# Designing an antibody against a PrcB family protein

The target is a protease complex subunit of the PrcB family from Virgibacillus, possibly a single domain of it. The site is a surface of strands and neighbouring loops, rich in charged side chains.

Target sequence: MSDKLAFQKTKVDAAPDNVQEWIRQNRSKQQNKVFRENGKTYVVILLGQKTTGGYNVEMEQIRRAKTENGNSINLVSYSVTEPEQGSINIQVLTYPMAIAVLDGEVKGEFQFKRKKNGEK

Starting antibody Fv: VH: QVQLVESGPALVKPTQTLTLTCSFSGFSLSTVGTAVSWIRQPPGKALEWLALIDWEDDKYYSSSLKTRLTISKDTSKSQVVLTMTNMDPVDTATYYCARVSSTTTQSNYYFGLWGRGTLVTVSS VL: QPVLTQPPSASGTPGQRVTISCSGSSSNIGSSDVSWYQQVPGTAPKLLIYGNSSRPSGVPDRFSGSKSATSASLAISGLQSEDEADYYCAAWDYGLDFGFVFGGGTKLTVL

Structure prediction before any mutation:
């Protein structure tokens, strides 16, 4: 049985300065990173640069799981809403992202899995 | 020692269903970030990805072949099975199973180890 | 009709440097790491590069990889006759159905 971890969604400007700076430097590339700061854990998902609006990233679940050899990892499931084909969206550079904050400095590796839309 | 071995070789007739088993050792599909995938290669042609099943039992299929493919696993037997329906002579190929590894996410997936392949011939 | 575009062939003489390009899109190379595979005729493919530029144990350092935006490149320096093989790039694609996509392969000839 896996344990779900409680988290809150947060905005960039509410994150610690080093998290904000890393995002500023890296947001054009698709990548994910975890920061442990001031008794909290910040989980960041960057989709990289997009040429239109209409993208949204949603963290669905963070859960702790054990492997067969007893190691623990933290699994982040997320989904992405993309602009619908044929829809009209603003033609501007965007940097879709999601940030979650968890209480405590959560130990262990984090792994990420993007779920297809309509999968639960 | 890590290895994967495909069943076969096989000779099937047009319209029949192909069933291939990948038997592997030295790793477990219970390991987070691990998956097993099927890839084929018609003689003299390029590699074509078919399907993948991961440690969470999530399944992914080639868009062009998804209506003909089913992938499943038996973690206790260290086996992955691919079923492909309505075989046609153009499906004649070497079929490979491969171990898929990642570091942090699907975007890091790569084929770390390949089986030797098995020839599937579809002929009347 | 491979999703990733590679030149169908490349050639060089022993000792030279050869590059093989791989062109994709934002849903594959733009969102995912590129891996490269070497296939000597009559054998299964073998992992050559993963994570865009990482070499597994046993792959000589004359093989290197790089990625920029939606394109990737494999470079082979100090070309040797045993490098004559087919080379494939691959990446995970977050497009319609999620899955791997391959390039069409590049046949490298050592002259």
């Amino acid at each position: 049985m896996s344990d779900k971890l409680a988290f809150q969604k947060t905005k960039v400007d509410a994150a610690p300065d080093n998290v904000q700076e890393w995002i500023r430097q890296n947001r054009s590339k698709q990548q994910n990173k975890v920061f442990r700061e001031n008794g909290k854990t910040y989980v960041v998902i960057l989709l990289g640069q997009k040429t239109t609006g209409g993208y949204n990233v949603e963290m669905e679940q963070i859960r702790r799981a054990k492997t067969e050899n007893g190691n623990s990892i933290n699994l982040v499931s997320y989904s992405v809403t993309e602009p619908e084909q044929g829809s009209i969206n603003i033609q501007v550079l965007t940097y879709p992202m999601a940030i979650a904050v968890l209480d405590g400095e959560v130990k262990g590796e984090f792994q990420f899995k993007r779920k297809k839309n309509g999968e639960k | 020692q890590v290895q994967l071995v495909e069943s076969g070789p096989a000779l099937v007739k047009p319209t029949q269903t192909l069933t291939l088993t990948c038997s592997f050792s030295g790793f477990s599909l219970s390991t987070v970030g691990t998956a097993v995938s099927w890839i084929r290669q018609p003689p003299g042609k390029a590699l074509e990805w078919l399907a993948l099943i991961d440690w969470e039992d999530d399944k992914y299929y080639s868009s062009s072949l998804k209506t003909r493919l089913t992938i499943s696993k038996d973690t206790s037997k260290s086996q992955v099975v691919l079923t492909m329906t309505n075989m046609d002579p153009v499906d004649t190929a070497t079929y490979y199973c491969a171990r898929v590894s990642s570091t942090t996410t699907q975007s890091n997936y790569y084929f770390g180890l390949w089986g030797r392949g098995t020839l599937v011939t579809v002929s009347s | 009709q491979p999703v990733l575009t590679q030149p169908p062939s490349a050639s060089g003489t022993p000792g030279q440097r050869v590059t093989i390009s791989c062109s994709g899109s934002s849903s594959n190379i733009g969102s995912s790491d590129v891996s490269w595979y070497q296939q000597v005729p009559g054998t299964a493919p073998k992992l050559l590069i993963y994570g865009n530029s990482s070499r597994p144990s046993g792959v000589p350092d004359r093989f290197s990889g790089s990625k920029s935006a939606t394109s990737a490149s494999l470079a082979i320096s100090g070309l040797q006759s045993e490098d004559e093989a087919d080379y494939y790039c691959a990446a995970w694609d977050y497009g319609l159905d999620f899955g791997f996509v391959f390039g069409g392969g590049t046949k490298l000839t050592v002259l």

Numbering runs sequentially along each chain. All structures and outcomes are computed, and none has been tested experimentally. Each variant is built from, and compared with, the current lead, which is initially the starting antibody.

## The surface around target Lys113

The first variant combines heavy-chain Val32Glu, Asp58Arg and Thr104Pro. Predicted binding gets much worse. No reliable pose emerges, so only the old contacts offer clues. Asp58 in CDR-H2 pairs with target Lys113 and Lys115, which arginine would probably repel. Glutamate puts a charge where Val32 meets target Thr67 and Ile73, and proline could disturb the backbone hydrogen bond from Thr104 to target Phe112.

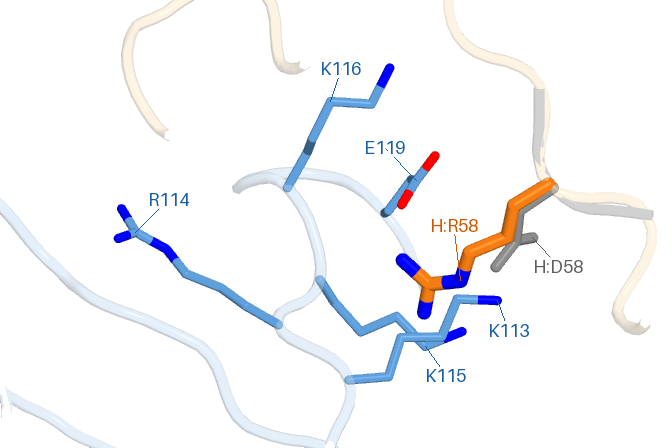
Heavy-chain Asp58Arg, overlaid on the earlier pose near target Lys113 and Lys115, with the old side chain gray, the new one orange and target residues blue. Here and below, any dashes link polar atoms that lie close in one sampled model; the text goes by what most predictions agree on, which may be fewer bonds.

For heavy-chain Asp54Tyr, Tyr60Trp and Thr105Ile, the prediction is a large loss. Again the complex cannot be modelled with confidence. Tyrosine cannot replace the Asp54 salt bridge to target Lys113, isoleucine lacks the hydroxyl with which Thr105 can bond to the target Phe112 backbone, and tryptophan adds bulk beside target Lys116. Any of these could be responsible.

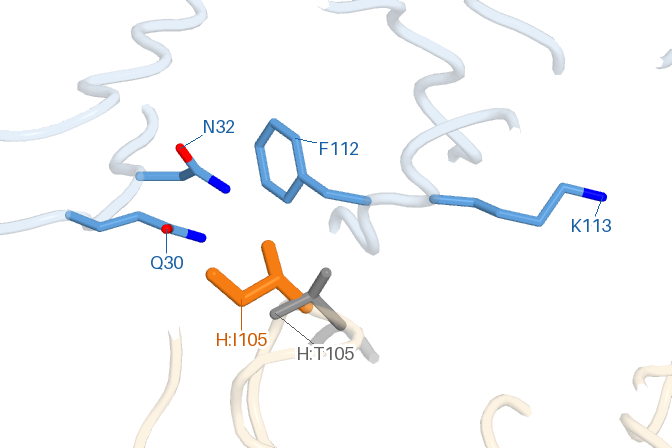
Heavy-chain Thr105Ile with target Phe112 and Lys113.

Heavy-chain Asn108Tyr with light-chain Gly95Ser and Phe98Ile amounts to a major predicted setback. The antibody's placement is uncertain. Of the original residues, only Phe98 in CDR-L3 makes steady contact, lying against target Arg114, Lys115 and Lys116. A flat ring may cover their long side chains better than isoleucine, although the other mutations could distort their loops.

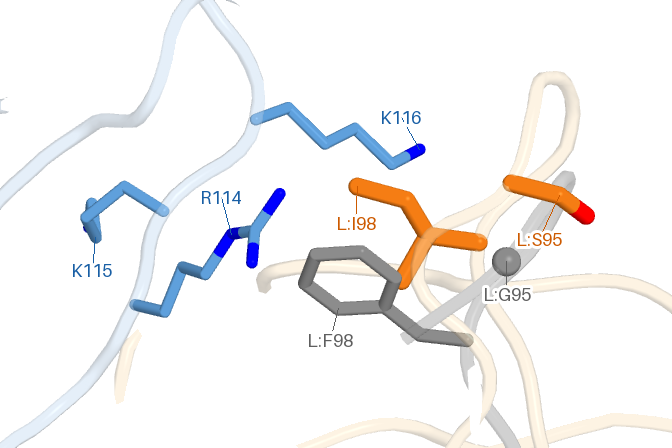
Light-chain Phe98Ile and Gly95Ser with target Arg114, Lys115 and Lys116.

After heavy-chain Val32Leu, Glu56Gly and Ser102Arg, the modelled interface is plausibly less stable. Glycine gives up the Glu56 salt bridges to target Arg63 and Lys113. The antibody shifts, and Leu32 trades target Thr67 for Glu109 and Gln111. Arg102 gains a hydrogen bond to the target Phe112 backbone, apparently too little to compensate.

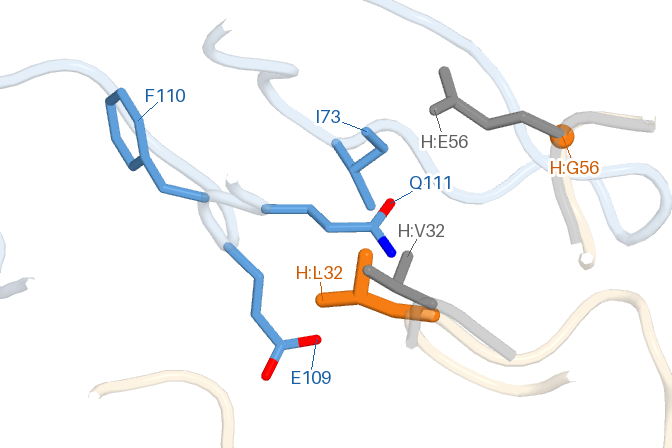
Heavy-chain Val32Leu and Glu56Gly, with the old binder overlaid on the new pose near target Ile73, Glu109 and Gln111.

## Aromatic contacts and CDR-H3

Modelling suggests that heavy-chain Thr103Ser with light-chain Phe98Trp enhances recognition. Trp98 covers the same basic stretch as phenylalanine, and Ser103 loses only a glancing contact with target Gln111. Heavy-chain Ser107 now hydrogen-bonds to target Tyr78 and heavy-chain Trp55 reaches target Lys113, while heavy-chain Thr104 and Thr105 lose their hydrogen bonds to target Phe112. This exchange does not clearly explain the gain. The variant becomes the current lead.

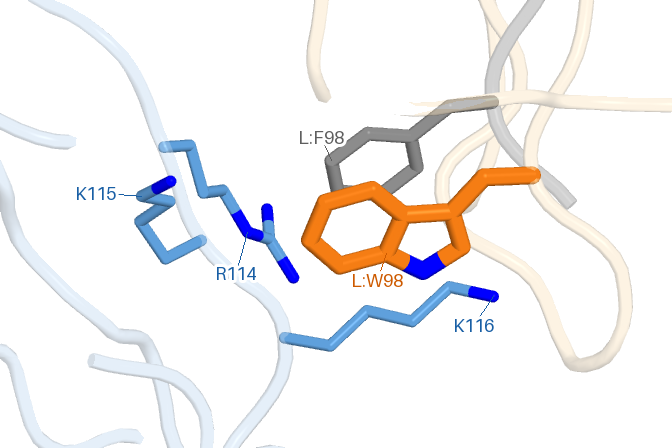
Light-chain Phe98Trp with target Arg114, Lys115 and Lys116.

The variant carrying heavy-chain Asp54Met, Trp55Asp and Gln106Leu is expected to bind more weakly than the current lead. Met54 only grazes target Lys113, where aspartate forms a salt bridge. Asp55 makes no steady contact, abandoning the ring's packing on target Leu75 and Lys113, so moving the charge along by one residue seems a poor substitute. Leu106 picks up target Gln30 and Gln31, but heavy-chain Ser107 leaves target Tyr78.

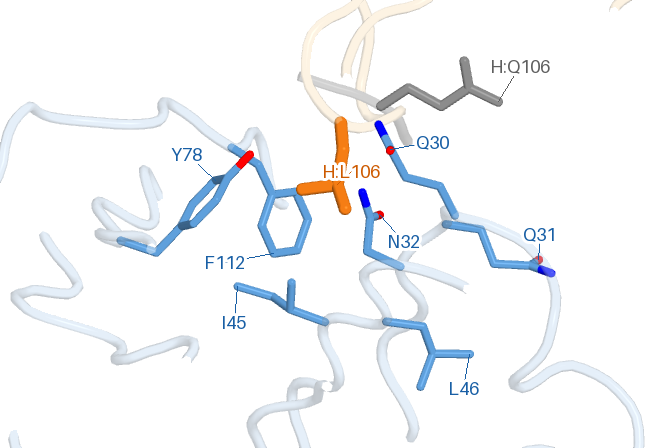
Heavy-chain Gln106Leu with target Gln30, Gln31 and Asn32.

With heavy-chain Trp55Phe and Ser107Leu and light-chain Trp98Phe, predicted binding gets much better. Leu107 gives up the serine's contact with target Tyr78, but packs against target Phe112 and Lys113 and bonds backbone to backbone with Phe112. Both new phenylalanines keep the tryptophans' partners. In CDR-H1, Val32 gains a backbone hydrogen bond to target Lys66 and packing on Ala65. The antibody may simply seat more closely, though no single mutation can be credited. All three are carried forward, restoring the original light chain.

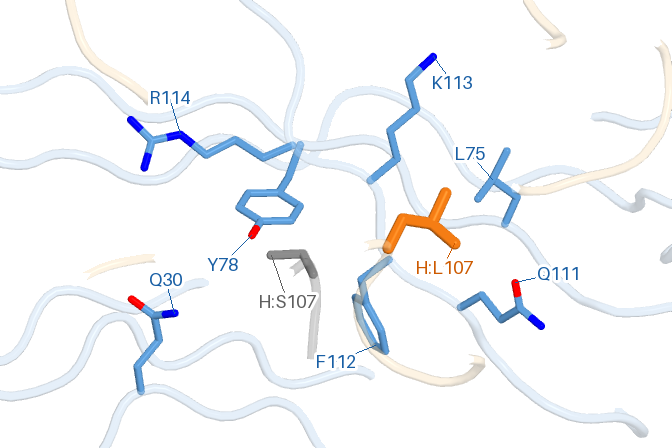
Heavy-chain Ser107Leu with target Tyr78, Phe112 and Lys113.

## CDR-H2 and its neighbours

The forecast for heavy-chain Asp54Thr and Arg99Thr with light-chain Gly30Thr is a large loss. No dependable pose is found. The heavy-chain mutations remove the charges that pair Asp54 with target Lys113 and Arg99 with target Glu68. These seem likelier causes than the change at Gly30, which only brushes target Gln30.

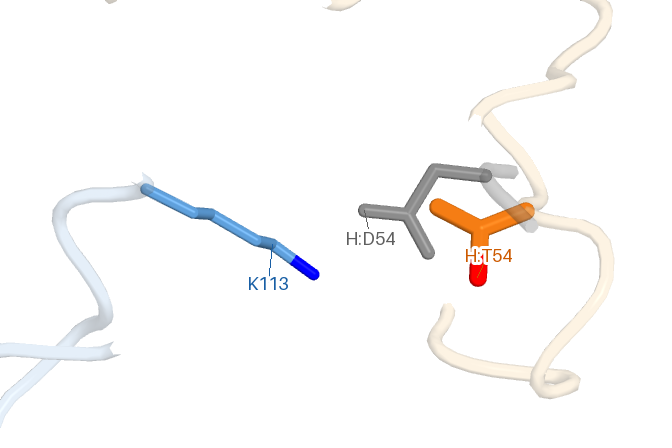
Heavy-chain Asp54Thr, overlaid on the earlier pose beside target Lys113.

Heavy-chain Glu56Asp with Leu107Ile is a neutral change in the predictions. The shorter acid still pairs with target Arg63, Lys113 and Lys115, and isoleucine preserves the leucine's packing and backbone bond. Chemical class appears to matter more here than exact shape. The current lead is retained.

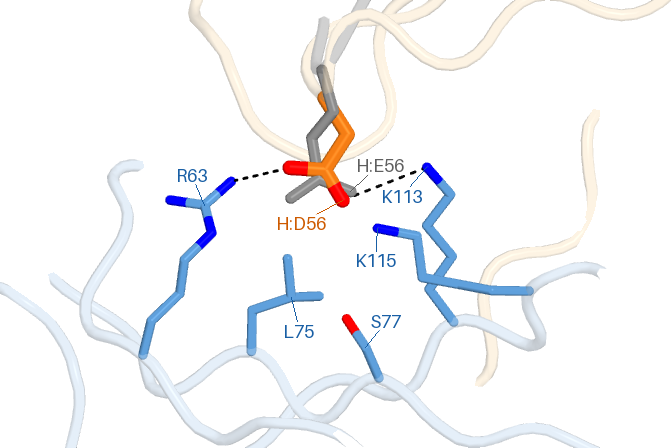
Heavy-chain Glu56Asp with target Arg63, Lys113 and Lys115.

Following heavy-chain Phe55Trp and light-chain Tyr94Phe, the modelled interface is plausibly far less stable. Trp55 keeps target Lys113 but loses Leu75, and heavy-chain Val32 pulls away from target Ala65 and Lys66. Phe94 still rests on target Arg114. Tryptophan reaches Leu75 in earlier leads, so it may fit poorly only in this closer arrangement; the missing tyrosine hydroxyl could also matter.

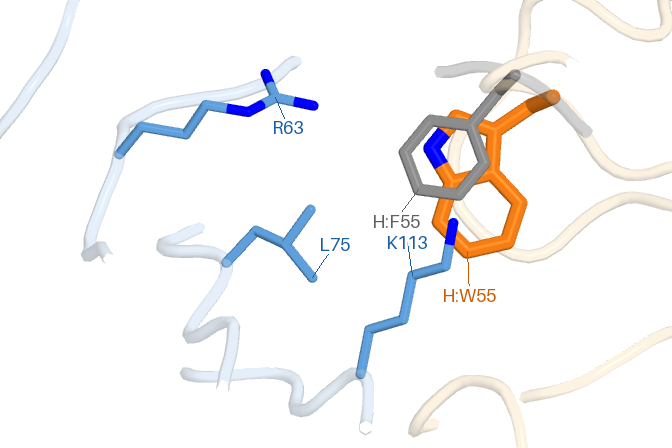
Heavy-chain Phe55Trp with target Arg63, Leu75 and Lys113.

Heavy-chain Val32Arg and Glu56Asp with light-chain Phe98Asn are predicted to hinder recognition severely. Arg32 forms a salt bridge to target Glu109 but leaves Ala65 and Lys66 as the antibody shifts. Asn98 retains only target Lys116, and Asp56 loses target Lys115. Since Asp56 is tolerated alongside Ile107, suspicion falls mainly on the other mutations.

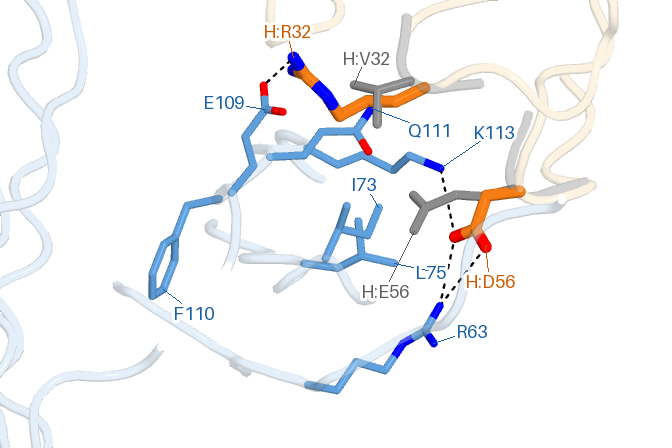
Heavy-chain Val32Arg and Glu56Asp, with the old binder overlaid on the new pose near target Arg63, Ile73, Glu109 and Lys113.

## CDR-L3 and the edges of the site

For the variant with heavy-chain Phe55Leu and Thr104Asn and light-chain Phe98Leu, computed binding is far weaker than that of the current lead. Leu55 loses target Leu75 and Lys113, Asn104 loses a hydrogen bond to target Gln111, and heavy-chain Glu56 parts from target Lys115. Leu98 keeps all the ring's partners, so the contacts point more toward the heavy chain.

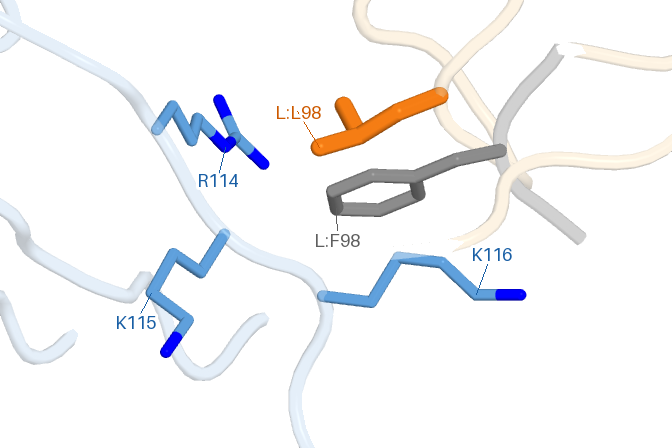
Light-chain Phe98Leu with target Arg114, Lys115 and Lys116.

When heavy-chain Gly26Asp and Glu56Thr join light-chain Tyr94Arg, predicted binding gets much worse. Thr56 hydrogen-bonds to target Lys115 but cannot form salt bridges. Arg94 leaves target Arg114, perhaps through repulsion, and Asp26 loses the glycine's faint contact with target Glu68. The pose shifts, breaking a backbone bond between heavy-chain Thr105 and target Phe112.

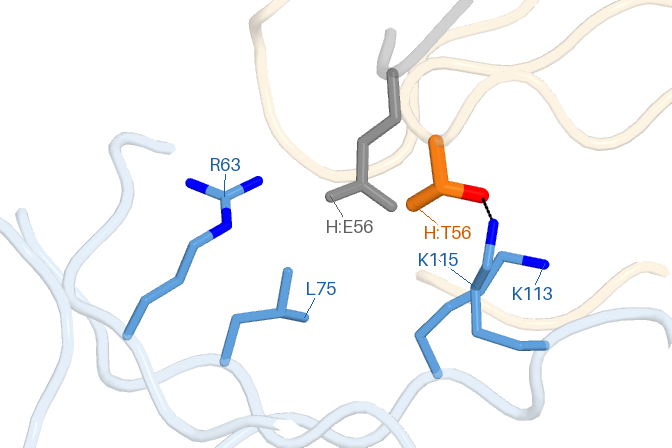
Heavy-chain Glu56Thr with target Arg63, Lys113 and Lys115.

The prediction for light-chain Ser31Asp and Phe98Tyr is essentially no change. Asp31 exchanges a hydrogen bond to target Gln30 for a salt bridge to Arg114, but approaches the like charge of Glu82. Tyr98 keeps target Lys115 and Lys116 while losing Arg114, and heavy-chain Glu56 loses Lys115. Gains and losses may cancel, and neither mutation is kept.

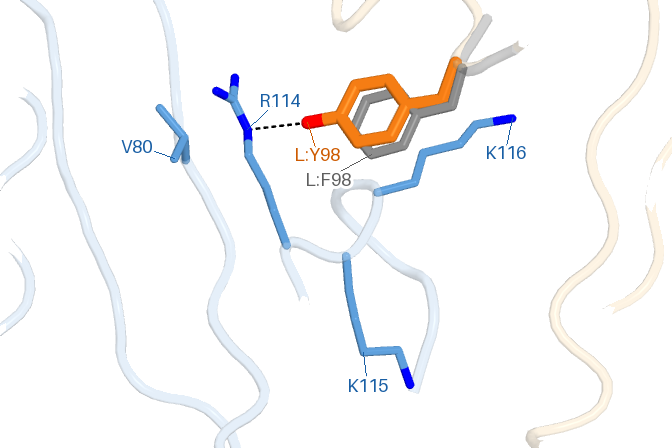
Light-chain Phe98Tyr with target Arg114, Lys115 and Lys116.

Heavy-chain Ala35Gly, Arg99Lys and Phe111Leu yield a predicted improvement. Lys99 preserves the salt bridge to target Glu68, which heavy-chain Thr34 now also touches, while heavy-chain Gln106 loses its packing on target Phe112. Positions 35 and 111 have no steady target contact before or after. Smaller side chains might let the loops settle, but the contacts leave the cause open. This variant becomes the current lead.

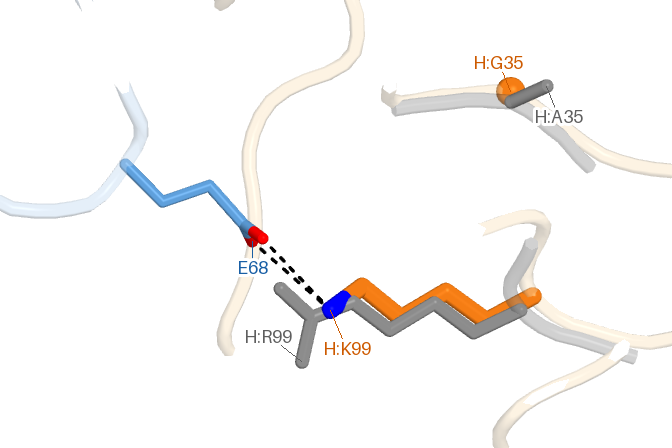
Heavy-chain Arg99Lys and Ala35Gly with target Glu68.

## What the target wants

The best design carries heavy-chain Ala35Gly, Trp55Phe, Arg99Lys, Thr103Ser, Ser107Leu and Phe111Leu. Its modelled interface is confident, and its predicted binding is far better than that of the starting antibody.

Final sequence: VH: QVQLVESGPALVKPTQTLTLTCSFSGFSLSTVGTGVSWIRQPPGKALEWLALIDFEDDKYYSSSLKTRLTISKDTSKSQVVLTMTNMDPVDTATYYCAKVSSSTTQLNYYLGLWGRGTLVTVSS VL: QPVLTQPPSASGTPGQRVTISCSGSSSNIGSSDVSWYQQVPGTAPKLLIYGNSSRPSGVPDRFSGSKSATSASLAISGLQSEDEADYYCAAWDYGLDFGFVFGGGTKLTVL

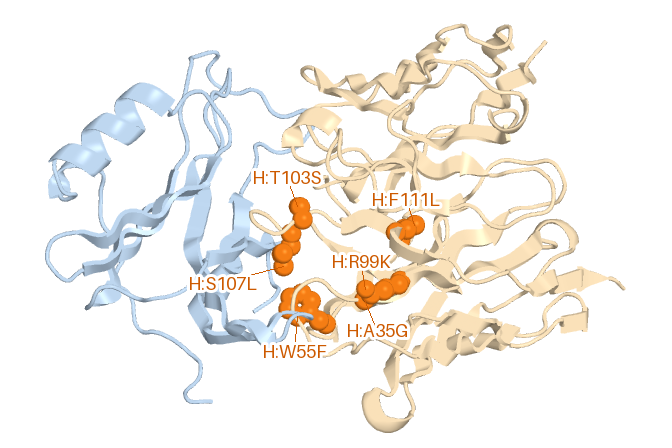
The final complex, with the target pale blue, the antibody pale orange and side chains that differ from the start as orange spheres.

Because every variant combines mutations, preferences at single positions remain inferences. The predictions favor acids at heavy-chain 54, 56 and 58, facing the basic patch of target Arg63, Lys113 and Lys115, and a positive charge at heavy-chain 99 for target Glu68.

For packing, they favor heavy-chain Phe55 against target Leu75, and a compact heavy-chain Val32 beside target Ala65, Lys66 and Ile73. Leucine or isoleucine suits heavy-chain 107, which joins Thr105 in backbone bonding to target Phe112. Along target Arg114 to Lys116, they favor light-chain Tyr94 and an aromatic ring at light-chain 98.

They argue against neutralizing or reversing the CDR-H2 acids, enlarging or charging heavy-chain 32, and replacing the rings at heavy-chain 55 or light-chain 94 and 98 with non-aromatic side chains.